# An antibody Fv against a Bacteroides leucine-rich repeat protein

The target is a leucine-rich repeat protein from Bacteroides: SGCKALTSVTIQEGVTRIGAMAFGDCRALTSVTIPQSVMEIGQWAFSNDQLTVKCLPTSPPSPSSPAPFTLKKLYVPASSVDSYKKAWEGAYKDIIFPL

The starting Fv, numbered sequentially along each chain: VH: EVQLEESGPELVKPGASVKISCKASGYIDSYILFNWLRQKPGQGLEWIGWVVRTNSFSNEKFKDKATLTADTSSSIVYMHLSSLTSDDNAVYFCTRLEVLTQETYWGEGTLLTVSS VL: DILMTQTPLSLPVSLGDQASISCRSSQSLLDFDGNTDLEWYLQKPGQSPTLLIYKASNRYSGVPDRFSGSGSGTDFTLKISRVEAEDLGVYYCFQAYQWKGTFGAGTKLEVK

Every structure and binding change here is computed rather than measured, reflecting how a structure prediction model rates each interface.

## The loops facing target A20, W44 and S47

The first mutant combines VH V99Y, VL D33E and VL Q98G. In the starting design, our initial reference, VH V99 lies against target W44, VL D33 salt-bridges target R17 and hydrogen-bonds to the A20 backbone, and VL Q98 grazes target Q43, P63 and S64. Predicted binding is essentially unchanged, so the reference stays. The tyrosine adds contacts with target M21 and Q43, but the glutamate lacks the salt bridge; gains and losses may cancel.

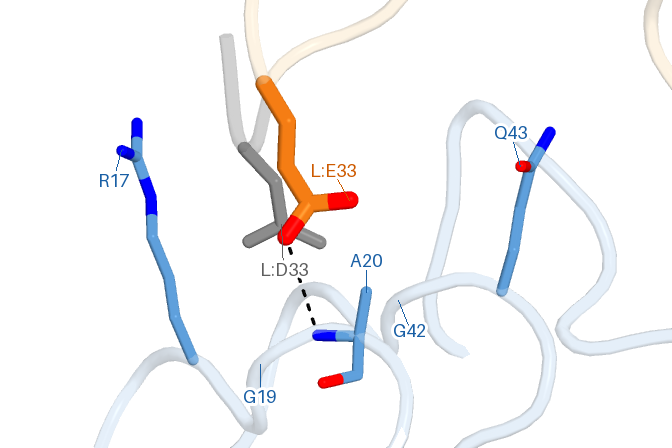
VL D33E near target R17 and A20, with the old side chain gray, the new one orange and target residues blue. Dashes in these pictures mark polar contacts in a single prediction; some don't hold up in repeat predictions, and the text doesn't count them.

Next come VH S30L, V99M and L100V, at positions touching target S47, W44 and M21, respectively. This mutant is predicted to bind far more weakly and is discarded. The model cannot place it reliably, so no new contacts explain the loss, though leucine might crowd the space that serine fits.

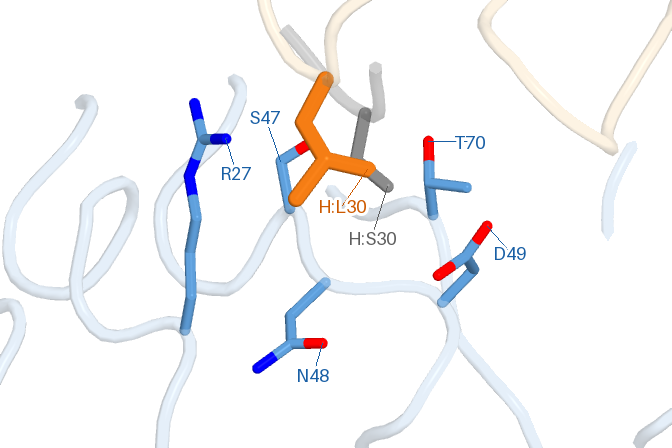
VH S30L beside target S47, N48 and D49.

VH S30I, F57K and V99R change the residues resting on target S47, G90 and W44. The prediction is much weaker binding, with no dependable pose. Putting positive charges at two hydrophobic contacts may be costly, as may enlarging the serine.

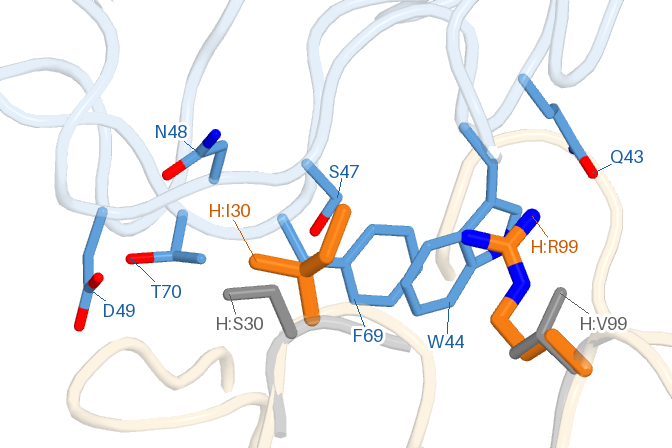
VH S30I and V99R, overlaid on the reference pose, near target W44 and S47.

## Aromatic contacts and the surrounding salt bridges

Another mutant carries VH Y31I, VH V52D and VL K100R. VH Y31 nestles against target G24, W44 and S47, hydrogen-bonding to the backbone of the latter two. VH V52 touches target W44 and F69, while VL K100 pairs with target E89. Modelled binding weakens sharply, and the arrangement becomes uncertain. Isoleucine cannot supply tyrosine's side-chain hydrogen bonds, and aspartate is probably expensive to bury beside aromatic rings.

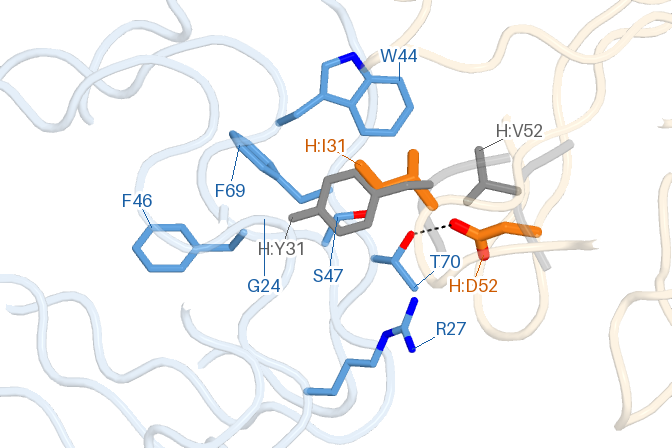
VH Y31I and V52D among target G24, W44, S47 and F69.

VH R53L, VL W99Y and VL K100L replace the salt-bridge partners of target D49 and E89, plus a tryptophan lying along target S65, A67 and P68. The Fv is expected to bind far more weakly, and it finds no convincing position. Leucine cannot pair with an acid, so losing the bridges is a plausible cause.

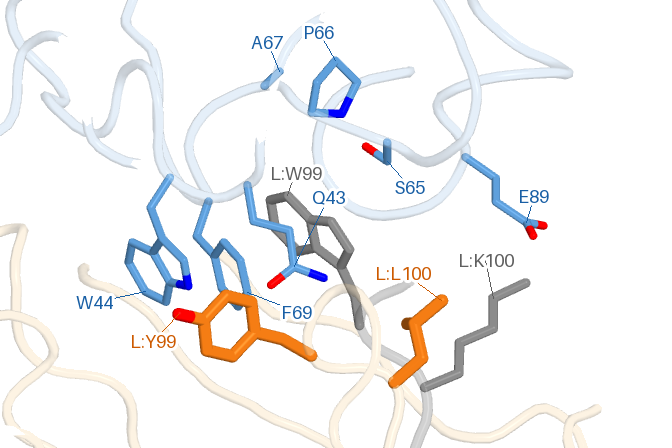
VL W99Y and K100L, superimposed on the reference pose, near target S65 and E89.

VH Y31Q comes with VH L100P and VL Y97F. The VH tyrosine sits against target W44 and S47, the leucine meets target M21, and the VL tyrosine only brushes target P63. Much weaker binding is predicted, without a trustworthy structure. Glutamine can hydrogen-bond but lacks a broad ring, and proline may distort CDR-H3.

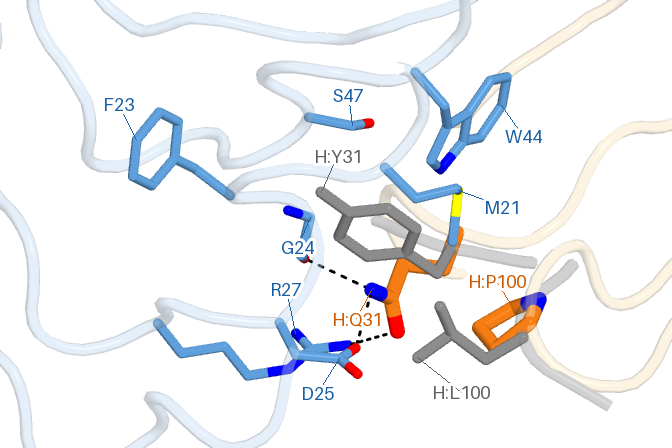
VH Y31Q and L100P facing target M21, G24 and W44.

VH Y31I now joins VH S56K and VL D33T. Besides the tyrosine on target W44, these replace a serine skimming target A91 and the aspartate paired with target R17. This combination is predicted to bind far more weakly. Its contacts cannot be read reliably, but VH Y31 has now changed in three heavy losses, which suggests that it matters.

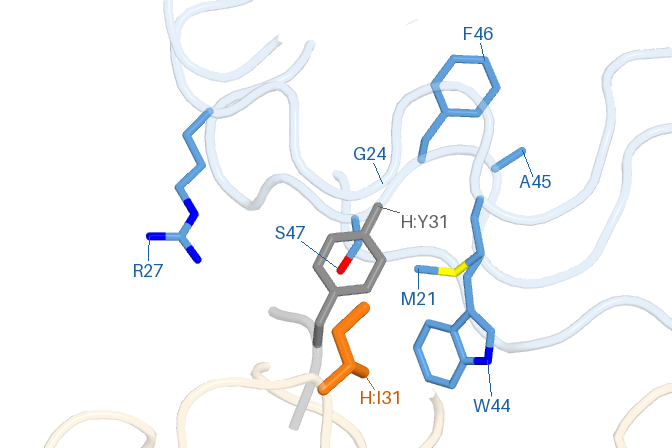
VH Y31I beside target G24, W44 and S47.

## The light-chain loops and neighbouring CDR-H2

Consider VH N55P, VL Q98G and VL W99F. The asparagine hydrogen-bonds to target T70 and the F69 backbone, the glutamine makes only glancing contacts, and the tryptophan hydrogen-bonds to the target S65 backbone. The mutant is predicted to bind more weakly, leaving the starting design as the reference. VH P55 still touches target T70 and A91, and VL F99 meets target P66 and E89, but neither keeps those hydrogen bonds. VH Y31 also loses its hold on target W44. Any of these losses could contribute.

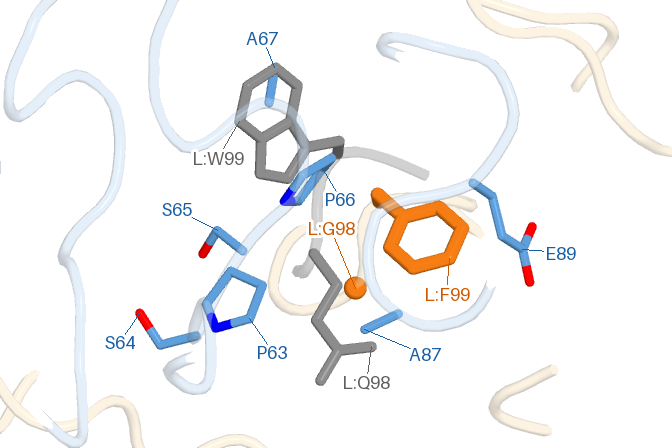
VL W99F and Q98G near target S65, P66 and E89.

VL D33E, A96Q and Q98G alter the aspartate contacting target R17 and A20 and two residues that just reach target Q43. This Fv is predicted to bind more tightly and becomes the reference, carrying all three mutations forward. VL E33 lies against target G19 and A20, keeping the backbone hydrogen bond but not the salt bridge. The VL G98 backbone now hydrogen-bonds to target Q43, perhaps helped by glycine's flexibility.

The first mutant shares VL D33E and Q98G, so the difference lies in adding VL A96Q, keeping VH V99, or both. VL Q96 itself hardly contacts the target, leaving its role unexplained.

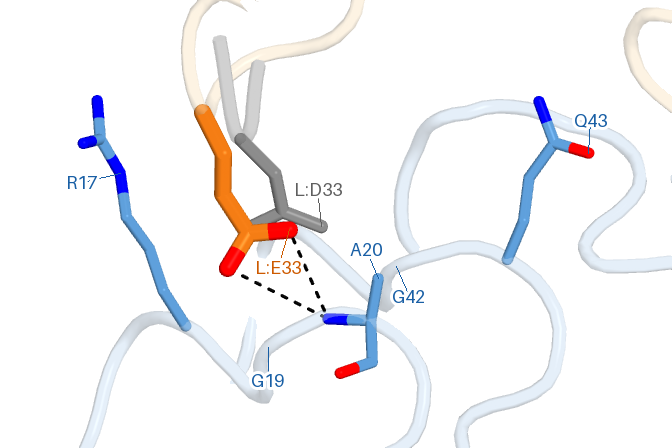
VL D33E alongside target R17, G19 and A20.

On this reference, VH V52Y, VH R53N and VL F32W change a valine against target W44 and T70, the arginine paired with target D49, and a ring covering target R17, E40 to G42 and P63. Predicted binding is far weaker, and no reliable complex emerges. The larger rings may not fit, and asparagine cannot preserve the salt bridge.

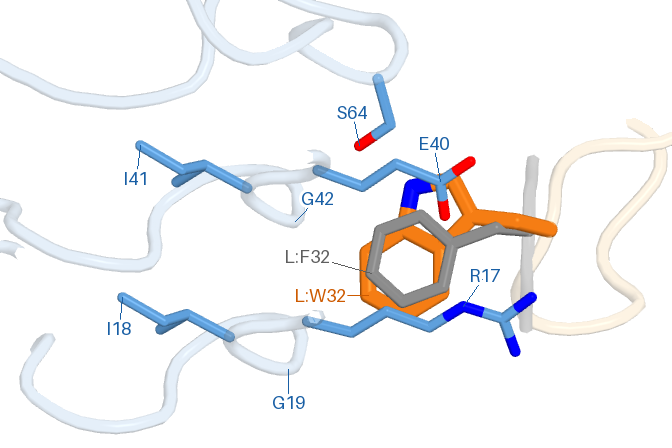
VL F32W near target R17, E40, I41 and G42.

The next mutant has VH I32T, VL G98Y and VL W99F. VH I32 has no consistent target contact, VL G98 bonds to target Q43, and VL W99 now rests on target S65, A67 and E89. Tighter binding is predicted, and all three mutations enter the reference. VL Y98 leans on target S65, while VL F99 touches target S65, E89, A91 and Y92. The VL Y97 backbone takes over the bond to target Q43, and VH T32 stays out of contact.

Better aromatic packing is a likely reason. However, VL W99F also appears in an earlier mutant with weaker predicted binding, so it cannot take the credit alone.

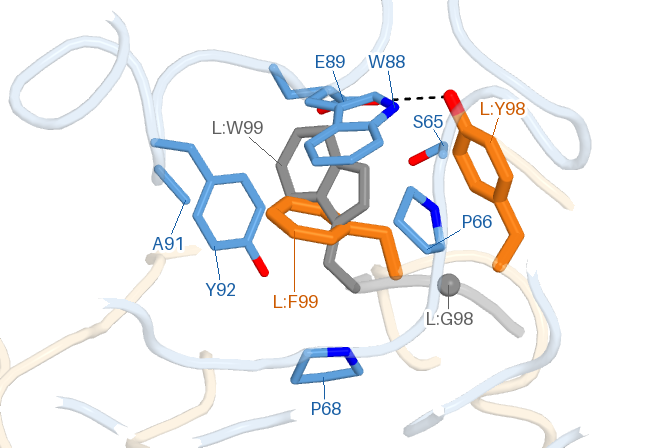
VL W99F and G98Y with target S65, E89, A91 and Y92.

## The heavy-chain surface around target W44

VH D29N, Y31E and F57I replace the salt-bridge partner of target R27, the tyrosine against target G24, W44, F46 and S47, and a ring on target A91. Relative to the updated reference, the mutant is predicted to bind much more weakly. VH N29 makes no lasting contact and VH E31 touches target M21 instead, while VH I57 still reaches target A91. The lost bridge and tyrosine contacts are therefore the likelier causes.

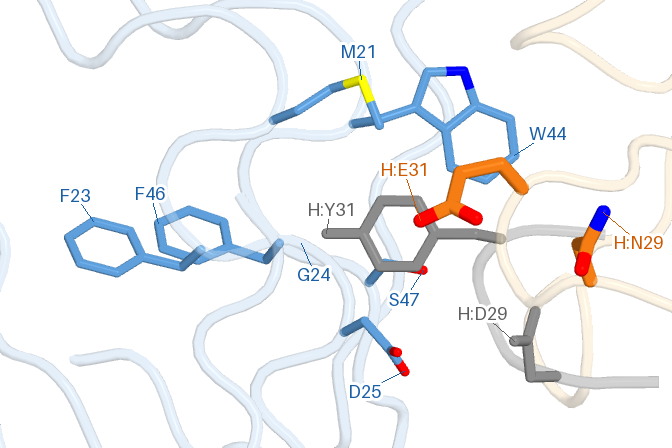
VH Y31E and D29N near target M21, G24 and W44.

VH W50I, V52I and L100F exchange one hydrophobic residue for another at each site. The tryptophan covers target P68, A91 and Y92, the valine meets target W44 and P68 to T70, and the leucine touches target M21 and G24. Computed binding falls steeply, with no credible pose to inspect. Shape probably matters here as well as hydrophobicity.

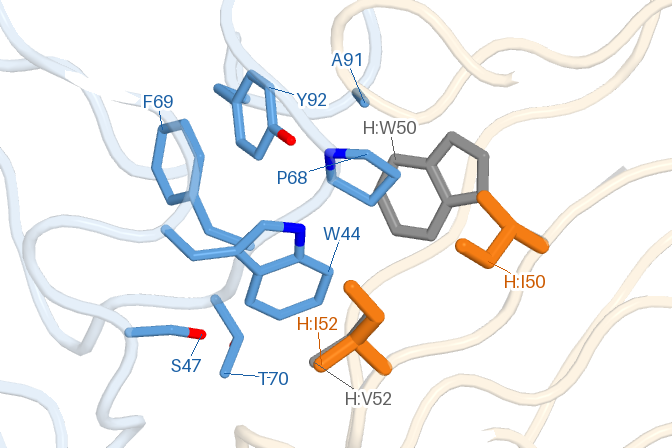
VH V52I and W50I, laid over the reference pose, near target W44, P68 and Y92.

With VH Y31T, VH V52A and VL Q96F, two side chains on target W44 shrink, and a glutamine grazing target Q43 and P68 becomes aromatic. The model predicts far weaker binding. The Fv shifts, VH T31 and A52 only skim the target, and VL F96 finds no regular partner. The smaller side chains seem unable to fill the space around target W44.

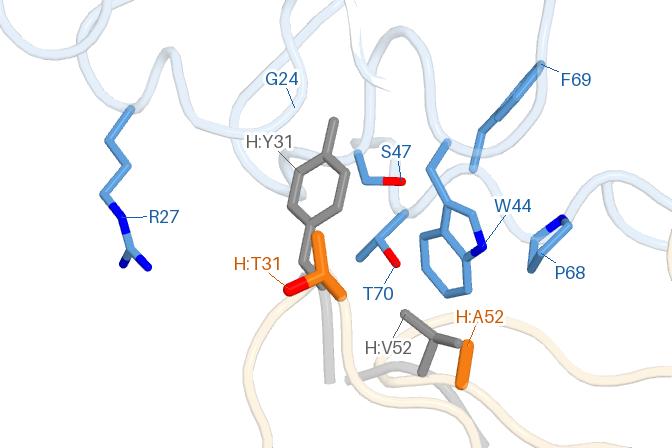
VH Y31T and V52A beside target W44, S47, P68 and T70.

VH Y31S, VH S56T and VL Y98L change the tyrosine on target W44 and S47, a serine without stable contacts, and the tyrosine on target S65. This mutant is predicted to bind far more weakly, so the reference stands. VH S31 scarcely reaches target W44, VL L98 only brushes target S65 and P66, and VH T56 remains unengaged. Losing the rings' packing probably explains the drop.

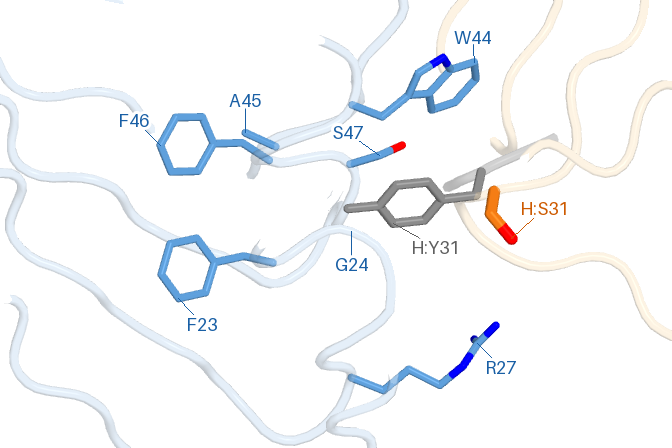
VH Y31S near target G24, W44, F46 and S47.

## The whole interface

The best design carries VH I32T and VL D33E, A96Q, Q98Y and W99F. It is predicted to bind far more tightly than the start, with moderate confidence in its modelled interface.

Its sequence: VH: EVQLEESGPELVKPGASVKISCKASGYIDSYTLFNWLRQKPGQGLEWIGWVVRTNSFSNEKFKDKATLTADTSSSIVYMHLSSLTSDDNAVYFCTRLEVLTQETYWGEGTLLTVSS VL: DILMTQTPLSLPVSLGDQASISCRSSQSLLDFEGNTDLEWYLQKPGQSPTLLIYKASNRYSGVPDRFSGSGSGTDFTLKISRVEAEDLGVYYCFQQYYFKGTFGAGTKLEVK

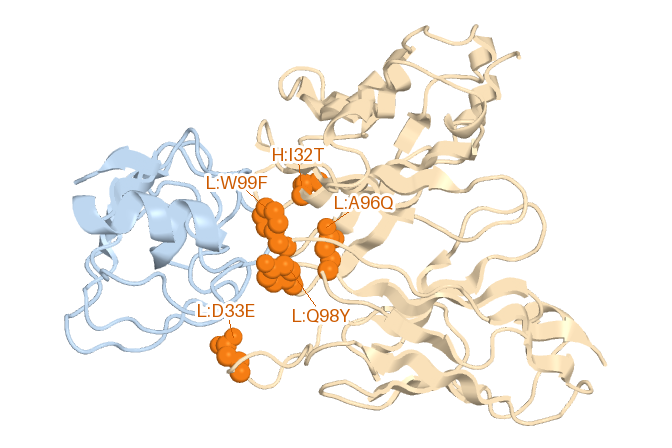
The final complex, with the target pale blue, the binder pale orange and side chains that differ from the start as orange spheres.

The predictions favor close packing around target W44: tyrosine at VH 31, offering both a ring and hydrogen bonds, and compact valine at VH 52. Every mutant altering either is predicted to bind far more weakly, although none changes them alone. Hydrophobic VH L33, W50, V99 and L100 complete this surface.

On the light chain, the favored combination places VL F32 over target E40 to G42, VL E33 at the target A20 backbone, and aromatics at VL 98 and 99 against target S65, with the latter reaching target A91 and Y92. It also keeps VH D29, VH R53 and VL K100 paired with target R27, D49 and E89, whereas the bridge to target R17 appears dispensable.

The predictions argue against removing those retained charge pairs, putting charges into hydrophobic contacts, enlarging VH S30, or shrinking the side chains around target W44.